# Minibinder mutants against calmodulin-like protein 4

Target, calmodulin-like protein 4: MAKFLSGTQINEFKECFSLYDKKRKGKIEAKDLITVMRCLGTSPTFSEIDRHLQVHKIDKKGELDFSTFLTMMHRQIQQEDPKAEILEAMRMTDKQKKGYILASELRAKLTKLGEKLTEKEVDDLFRETNVKSNGKVHYEEFTRMVTLPPVDY

Starting binder: MSPKDALQLVEIFGALALSMAEEAEKTGGDEDALAFIERHLKIARILKREFKDASPSVRRRIRRFERFLEELEAKVEAQYARRRRQ

All structures here are computer models, and the effects on binding are predicted from them rather than measured.

1. The binder mutant E11S/K42Y scores far below the starting design, which remains the current lead. In the lead, binder E11 lies against target E115 and L117, while binder K42, on helix 2, forms salt bridges with target E48 and E85. The mutant cannot be placed reliably on the target. Removing a positive charge from between two acidic residues is a plausible cost, but the shorter side chain at position 11 may also contribute.

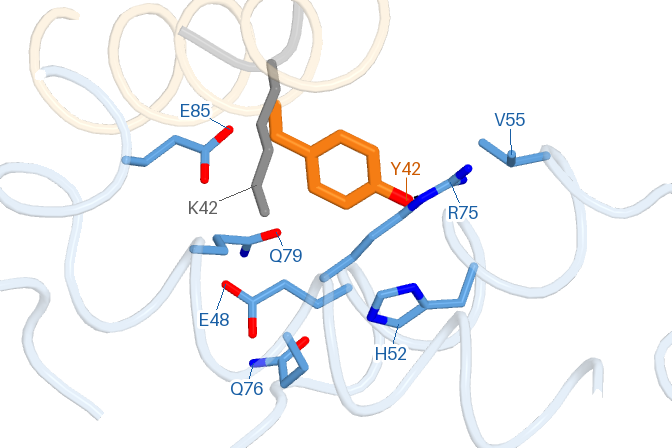
Binder mutation K42Y, with the old side chain in gray, the new one in orange, and target residues including E48, Q76 and E85 in blue. Throughout, dashed lines are the polar contacts of just the one model drawn; the text follows the consensus of the predictions, so the two can differ.

2. I12L is predicted to be damaging. Binder I12, on helix 1, sits against the hydrophobic target residues L125 and F142, and the leucine version yields no dependable model of the complex. The two side chains are isomers, so the site appears sensitive to branching as well as hydrophobicity.

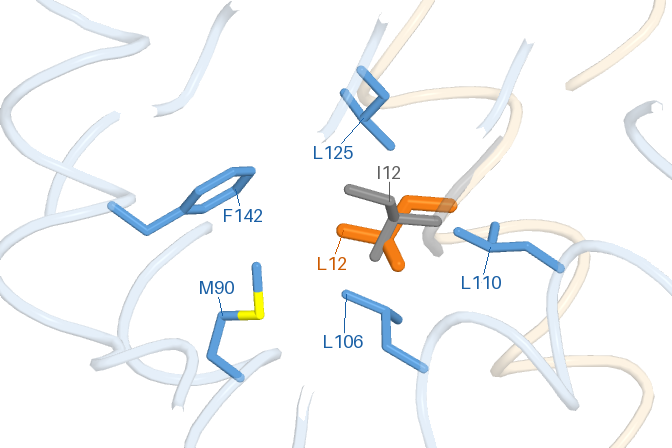
Binder I12L among target M90, L106, L110, L125 and F142.

3. Q8F is predicted to be tolerated, with no advantage, and is not kept. Binder Q8 touches target L125 and hydrogen-bonds to E128. Phenylalanine gives up that bond and contacts target L125, F126, T129 and F142. Meanwhile, binder I12 loses target L125 and F142, and binder E11 loses target E115. The large ring seems to gain its packing at its neighbours' expense.

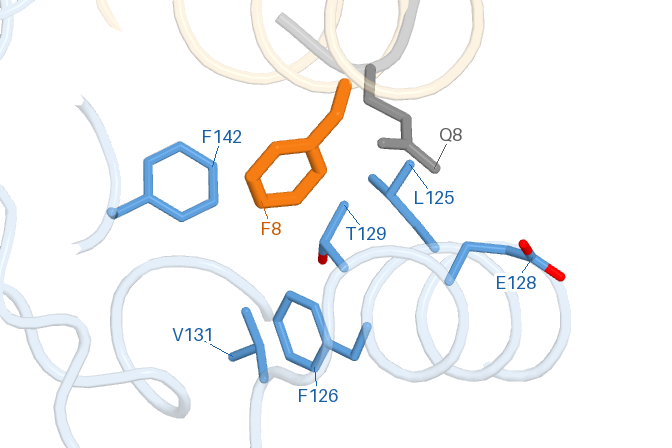
Binder Q8F with target residues including L125, F126, T129 and F142.

4. The calculation disfavors F13M/K42H. In the current lead, binder F13 covers target I86, A89 and M90. Methionine lacks its flat aromatic surface, and a mostly neutral histidine would struggle to replace the salt bridges of binder K42. Either could matter, and the mutant's binding mode is too uncertain to show new contacts.

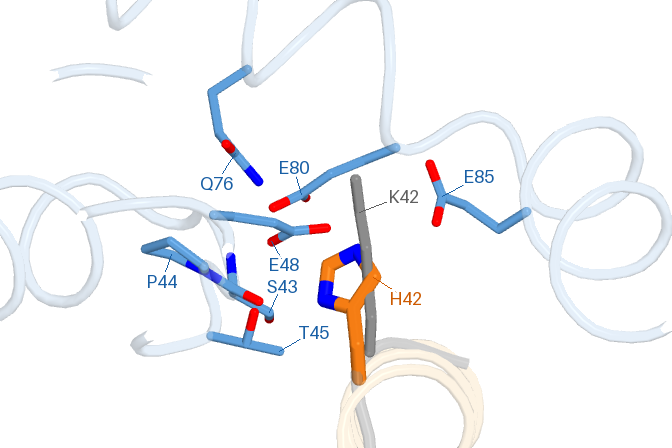
Binder K42H near target T45, E48, E80 and E85.

5. For L9M/E38Q, the predicted effect is negative. Binder L9 fits against target I86, F142 and V146, while binder E38 meets target T45 and F46 and hydrogen-bonds to S47. Without a trustworthy structure for the mutant, altered hydrophobic fit cannot be separated from altered hydrogen bonding.

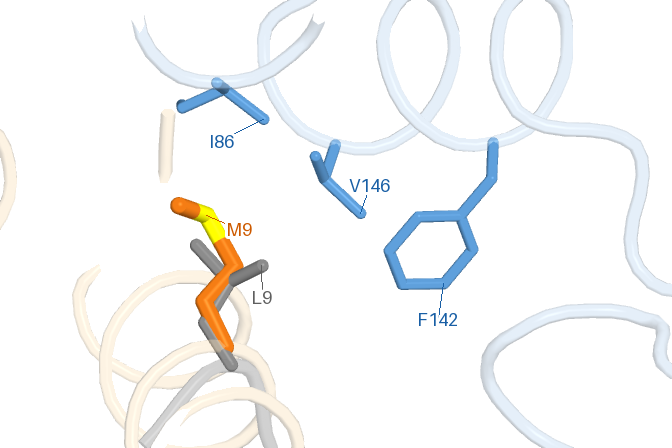
Binder L9M beside target I86, F142 and V146.

6. I12M/R39L is expected to reduce affinity sharply. Binder R39 runs along target E88, A89 and M92 and forms a salt bridge with E85. Leucine offers that glutamate no polar partner, and methionine reshapes binder position 12, which already appears sensitive. These explanations remain inferences, since the mutant has no well-defined placement.

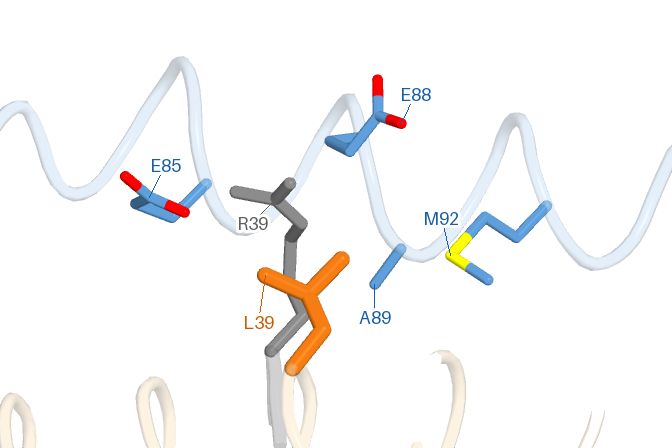
Binder R39L with target E85, E88, A89 and M92.

7. S19A/I43H is strongly disfavored by the calculation. Binder S19 hydrogen-bonds to target K109, and binder I43 rests on target E85 and I86. No reliable complex emerges for the mutant. Alanine necessarily loses the hydroxyl, and a polar histidine ring may fit poorly in the space that isoleucine occupies.

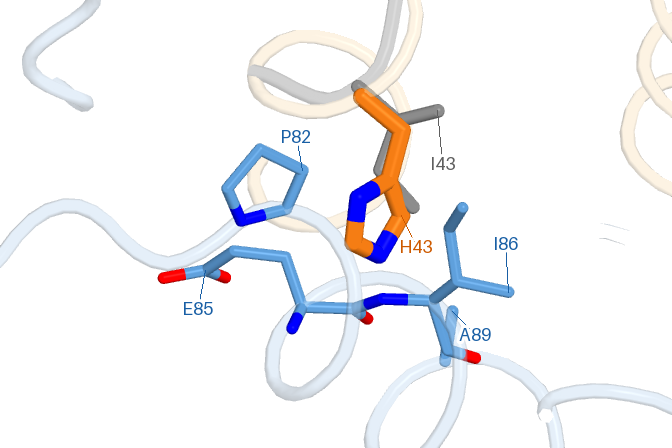
Binder I43H, overlaid on the current lead's pose, with target P82, E85, I86 and A89.

8. F36Y/R39Q is predicted to be advantageous and becomes the current lead. Binder Y36 keeps the phenylalanine's contacts with target M92 and T93. Binder Q39 still lies along target E88, A89 and M92, but replaces the salt bridge with hydrogen bonds to both the side chain and backbone of E85. Binder E38 loses its bond to the backbone of target S47. The shorter amide may suit this partly hydrophobic site, though this mutant alone cannot divide the credit.

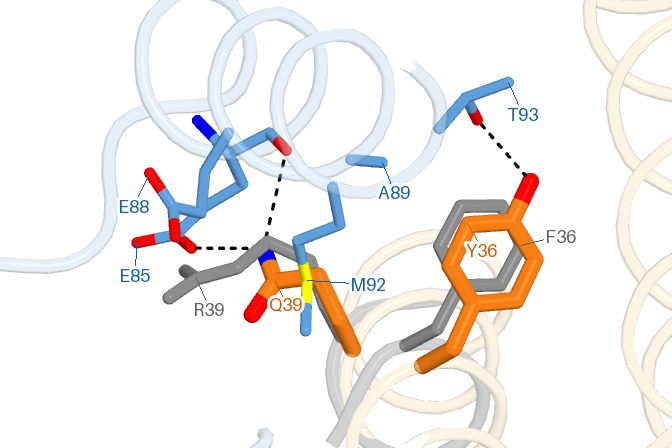
Binder F36Y/R39Q with target E85, E88, A89, M92 and T93.

9. E23Q has a large negative predicted effect. In the current lead, binder E23 on helix 1 forms a salt bridge with target K95, whereas glutamine makes no persistent contact with the target. The side chains are similar in size, which points to the lost charge as the cause.

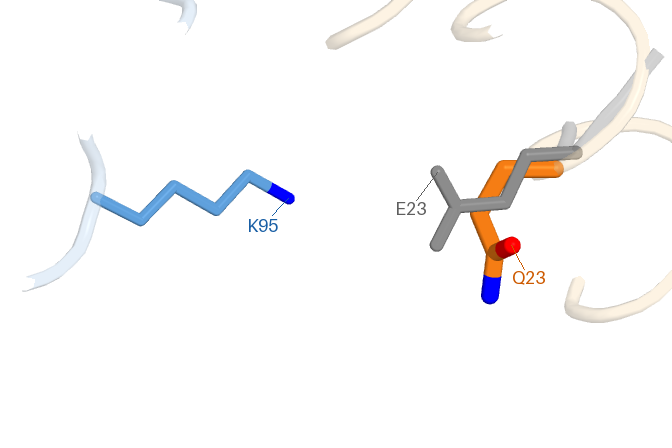
Binder E23Q and target K95.

10. Y36I/I46V scores below the current lead. Binder position 36 keeps target M92 but loses T93, and binder position 46 keeps target P82 but loses E85. Binder H40 also comes away from target A89. Both new side chains are smaller, and a new contact between binder E50 and target P82 apparently fails to offset the thinner packing along helix 2.

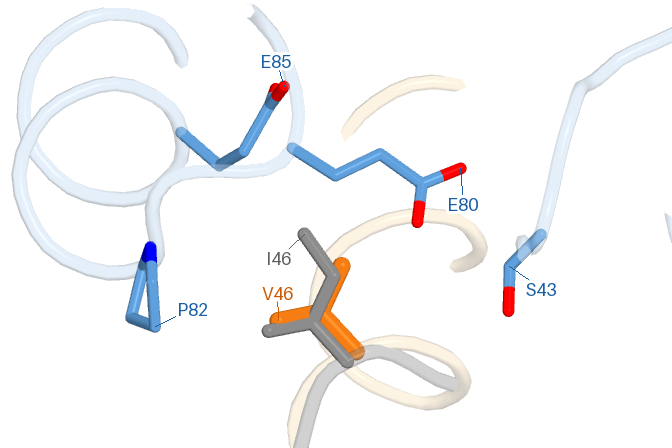
Binder I46V near target S43, E80, P82 and E85.

11. Q39D/R49K is predicted to be severely damaging. Aspartate would put a negative charge beside target E85, where binder Q39 makes hydrogen bonds. Binder R49 links the backbone of target G41 with target E80, a span that lysine may bridge less well despite keeping the charge. The mutant's position on the target is unresolved, so neither explanation is confirmed.

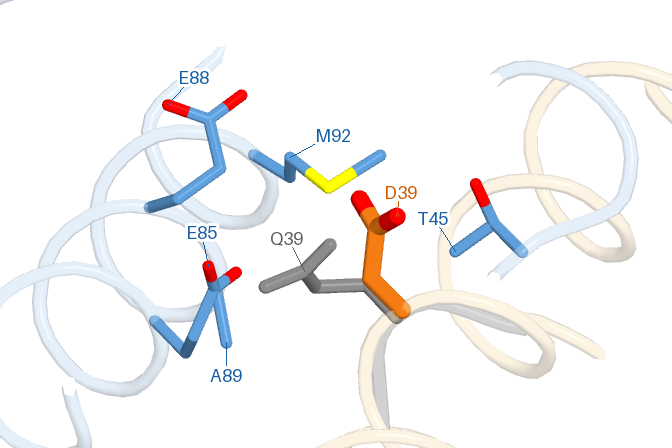
Binder Q39D, superimposed on the current lead's pose, with target E85, E88, A89 and M92.

12. K42E is expected to reduce affinity greatly. Binder K42 pairs with target E48 and E85, with E80 also adjacent. Reversing its charge would turn attraction into repulsion within this acidic cluster, which is consistent with the lack of a credible bound model.

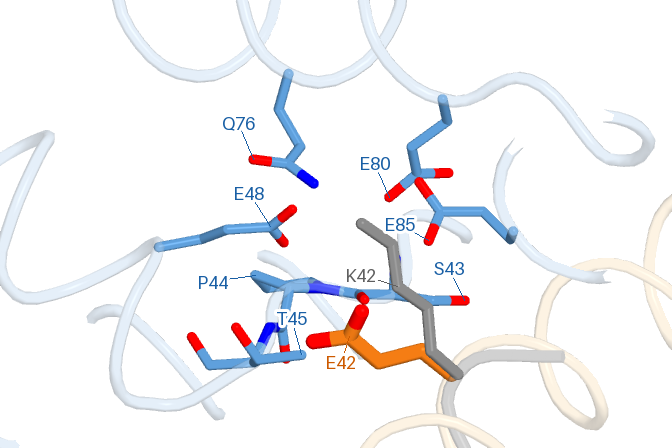
Binder K42E, placed on the current lead's pose, among target residues including E48, E80 and E85.

13. The calculation strongly favors D5M/Q8I, and both mutations are carried forward. Binder D5 touches only target V146, while methionine also reaches E128 and T129. Binder I8 keeps target L125 and exchanges the E128 hydrogen bond for contact with T129. Elsewhere, binder E11 gains target L117, binder I12 gains target L106, and binder D32 forms a salt bridge with target K95. Together, the mutations seem to extend the hydrophobic face of helix 1 without the loss of neighbouring contacts seen with Q8F.

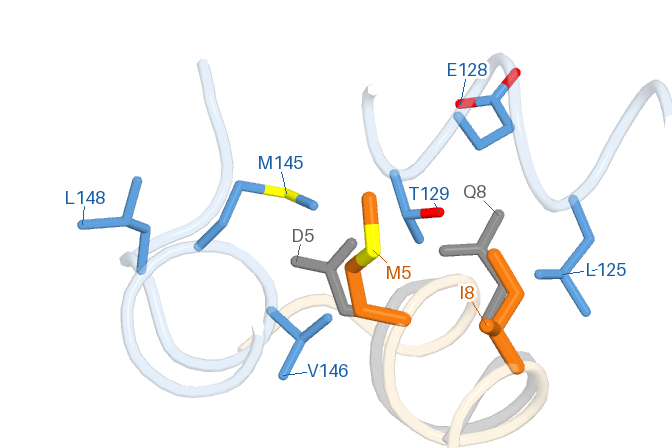
Binder D5M/Q8I with target residues including L125, E128, T129 and V146.

14. I12L/R61Y scores far below the current lead. Binder L12 retains target L106 and F142 but loses L125. On helix 3, binder R61 forms a salt bridge with target E115, which tyrosine only grazes. Binder E11 also ends up close to the like charge of that target glutamate. Poorer packing and poorer charge balance probably add together.

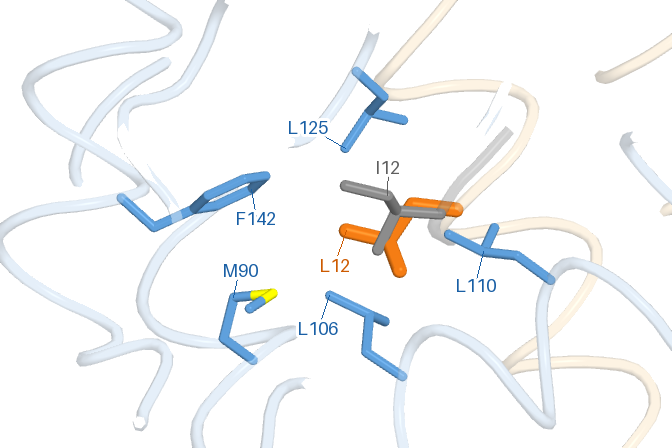
Binder I12L surrounded by target M90, L106, L110, L125 and F142.

15. The predicted effect of I8L/S19D is negative. Binder L8 holds target L125 but loses T129, and binder M5 loses target E128. Binder D19 replaces serine's hydrogen bond to target K109 with a salt bridge and touches L113. The lost packing may outweigh the new ion pair, or aspartate, a poor helix former, may carry its own cost.

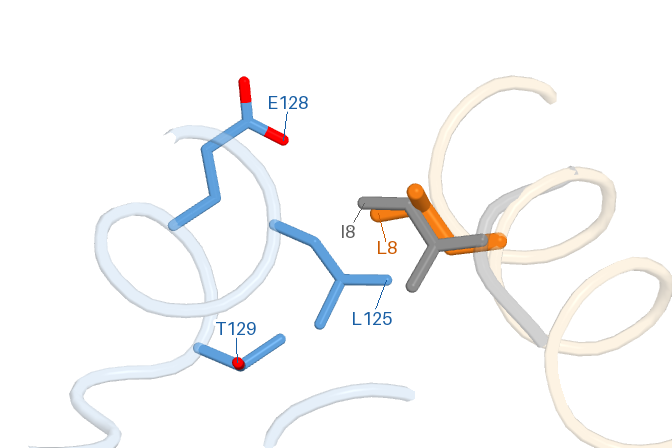
Binder I8L beside target L125, E128 and T129.

16. M20E/Y36F scores about level with the current lead and is not adopted. Binder position 20 trades contact with target T93 for a salt bridge with K95, while binder F36 keeps target M92 and T93. Binder D32 loses its own bridge to target K95, and binder S19 loses packing against target K109, so gains and losses may cancel.

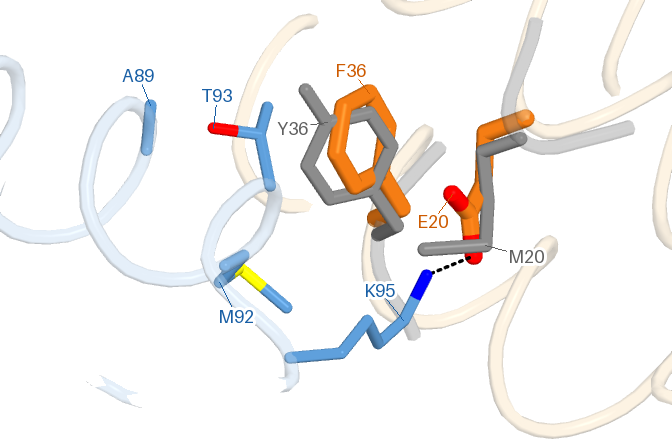
Binder M20E/Y36F with target A89, M92, T93 and K95.

17. Y36F alone is predicted to be tolerated, with essentially no change, and the current lead keeps its tyrosine. Either ring covers target M92 and T93, although the bridge from binder D32 to target K95 again disappears. The hydroxyl seems dispensable in this background, suggesting that R39Q supplies most of the gain in mutant 8.

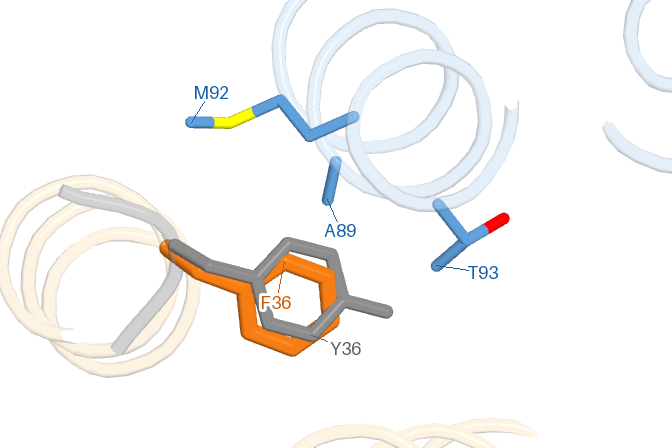
Binder Y36F next to target A89, M92 and T93.

18. H40L is expected to enhance affinity and joins the current lead. Binder H40 sits against target A89. Leucine makes only a glancing contact there, but binder Y36 now reaches that alanine. Direct contacts do not readily explain the gain; leucine may help the neighbouring ring settle or improve packing within the binder.

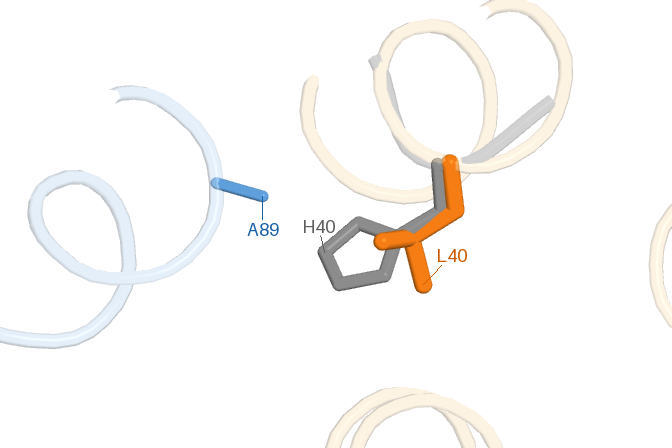
Binder H40L and target A89.

19. I12E/F13V is heavily disfavored by the calculation. Binder I12 contacts target L106, L125 and F142, and binder F13 contacts target I86, A89 and M90. The mutant has no convincing bound arrangement. Glutamate would bury a charge among hydrophobic residues, and valine would leave much of the ring's space unfilled.

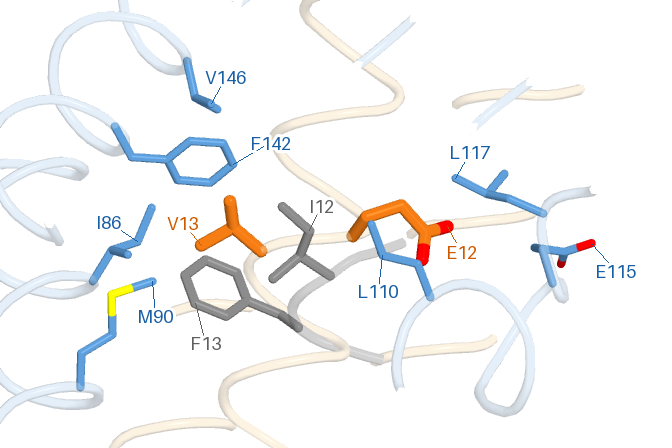
Binder I12E/F13V with target residues including I86, M90, L110 and F142.

The best design overall carries D5M/Q8I/F36Y/R39Q/H40L. It scores far above the starting design, and its interface is modelled with confidence.

Final binder: MSPKMALILVEIFGALALSMAEEAEKTGGDEDALAYIEQLLKIARILKREFKDASPSVRRRIRRFERFLEELEAKVEAQYARRRRQ

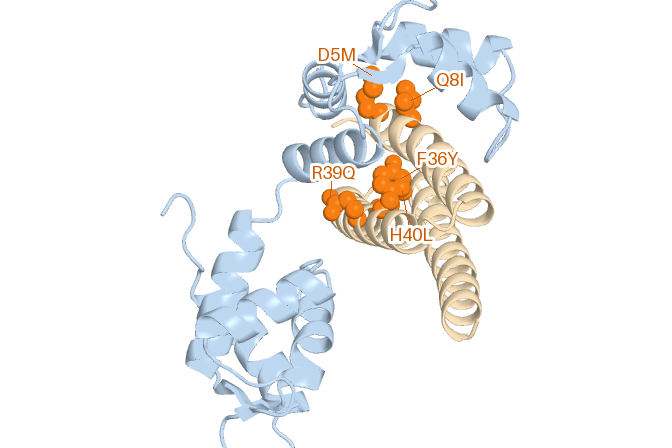
The whole final complex, with the target in pale blue, the binder in pale orange, and side chains that differ from the start as orange spheres.

Against this target, the predictions favor a continuous hydrophobic face on binder helix 1. Binder M5 and I8 together cover target L125, T129 and V146, binder I12 meets target L106, L125 and F142, and binder L9 and F13 lie around target I86. Shape matters on this face: isoleucine is preferred to leucine at position 12, and a large ring at position 8 brings no net gain.

On helix 2, the predictions favor an aromatic ring at binder position 36, a neutral hydrogen-bonding glutamine at 39 and leucine at 40, with isoleucine retained at 43 and 46. Complementary charges surround this packing. The clearest cases are binder K42 with target E48 and E85, and binder E23 with target K95, although that bridge is not evident in the final model. Binder R49 and R61, facing target E80 and E115 respectively, have support only from double mutants. The changes to avoid are acids facing the target's acidic patches, loss of these complementary charges, and smaller or charged side chains at the central hydrophobic positions.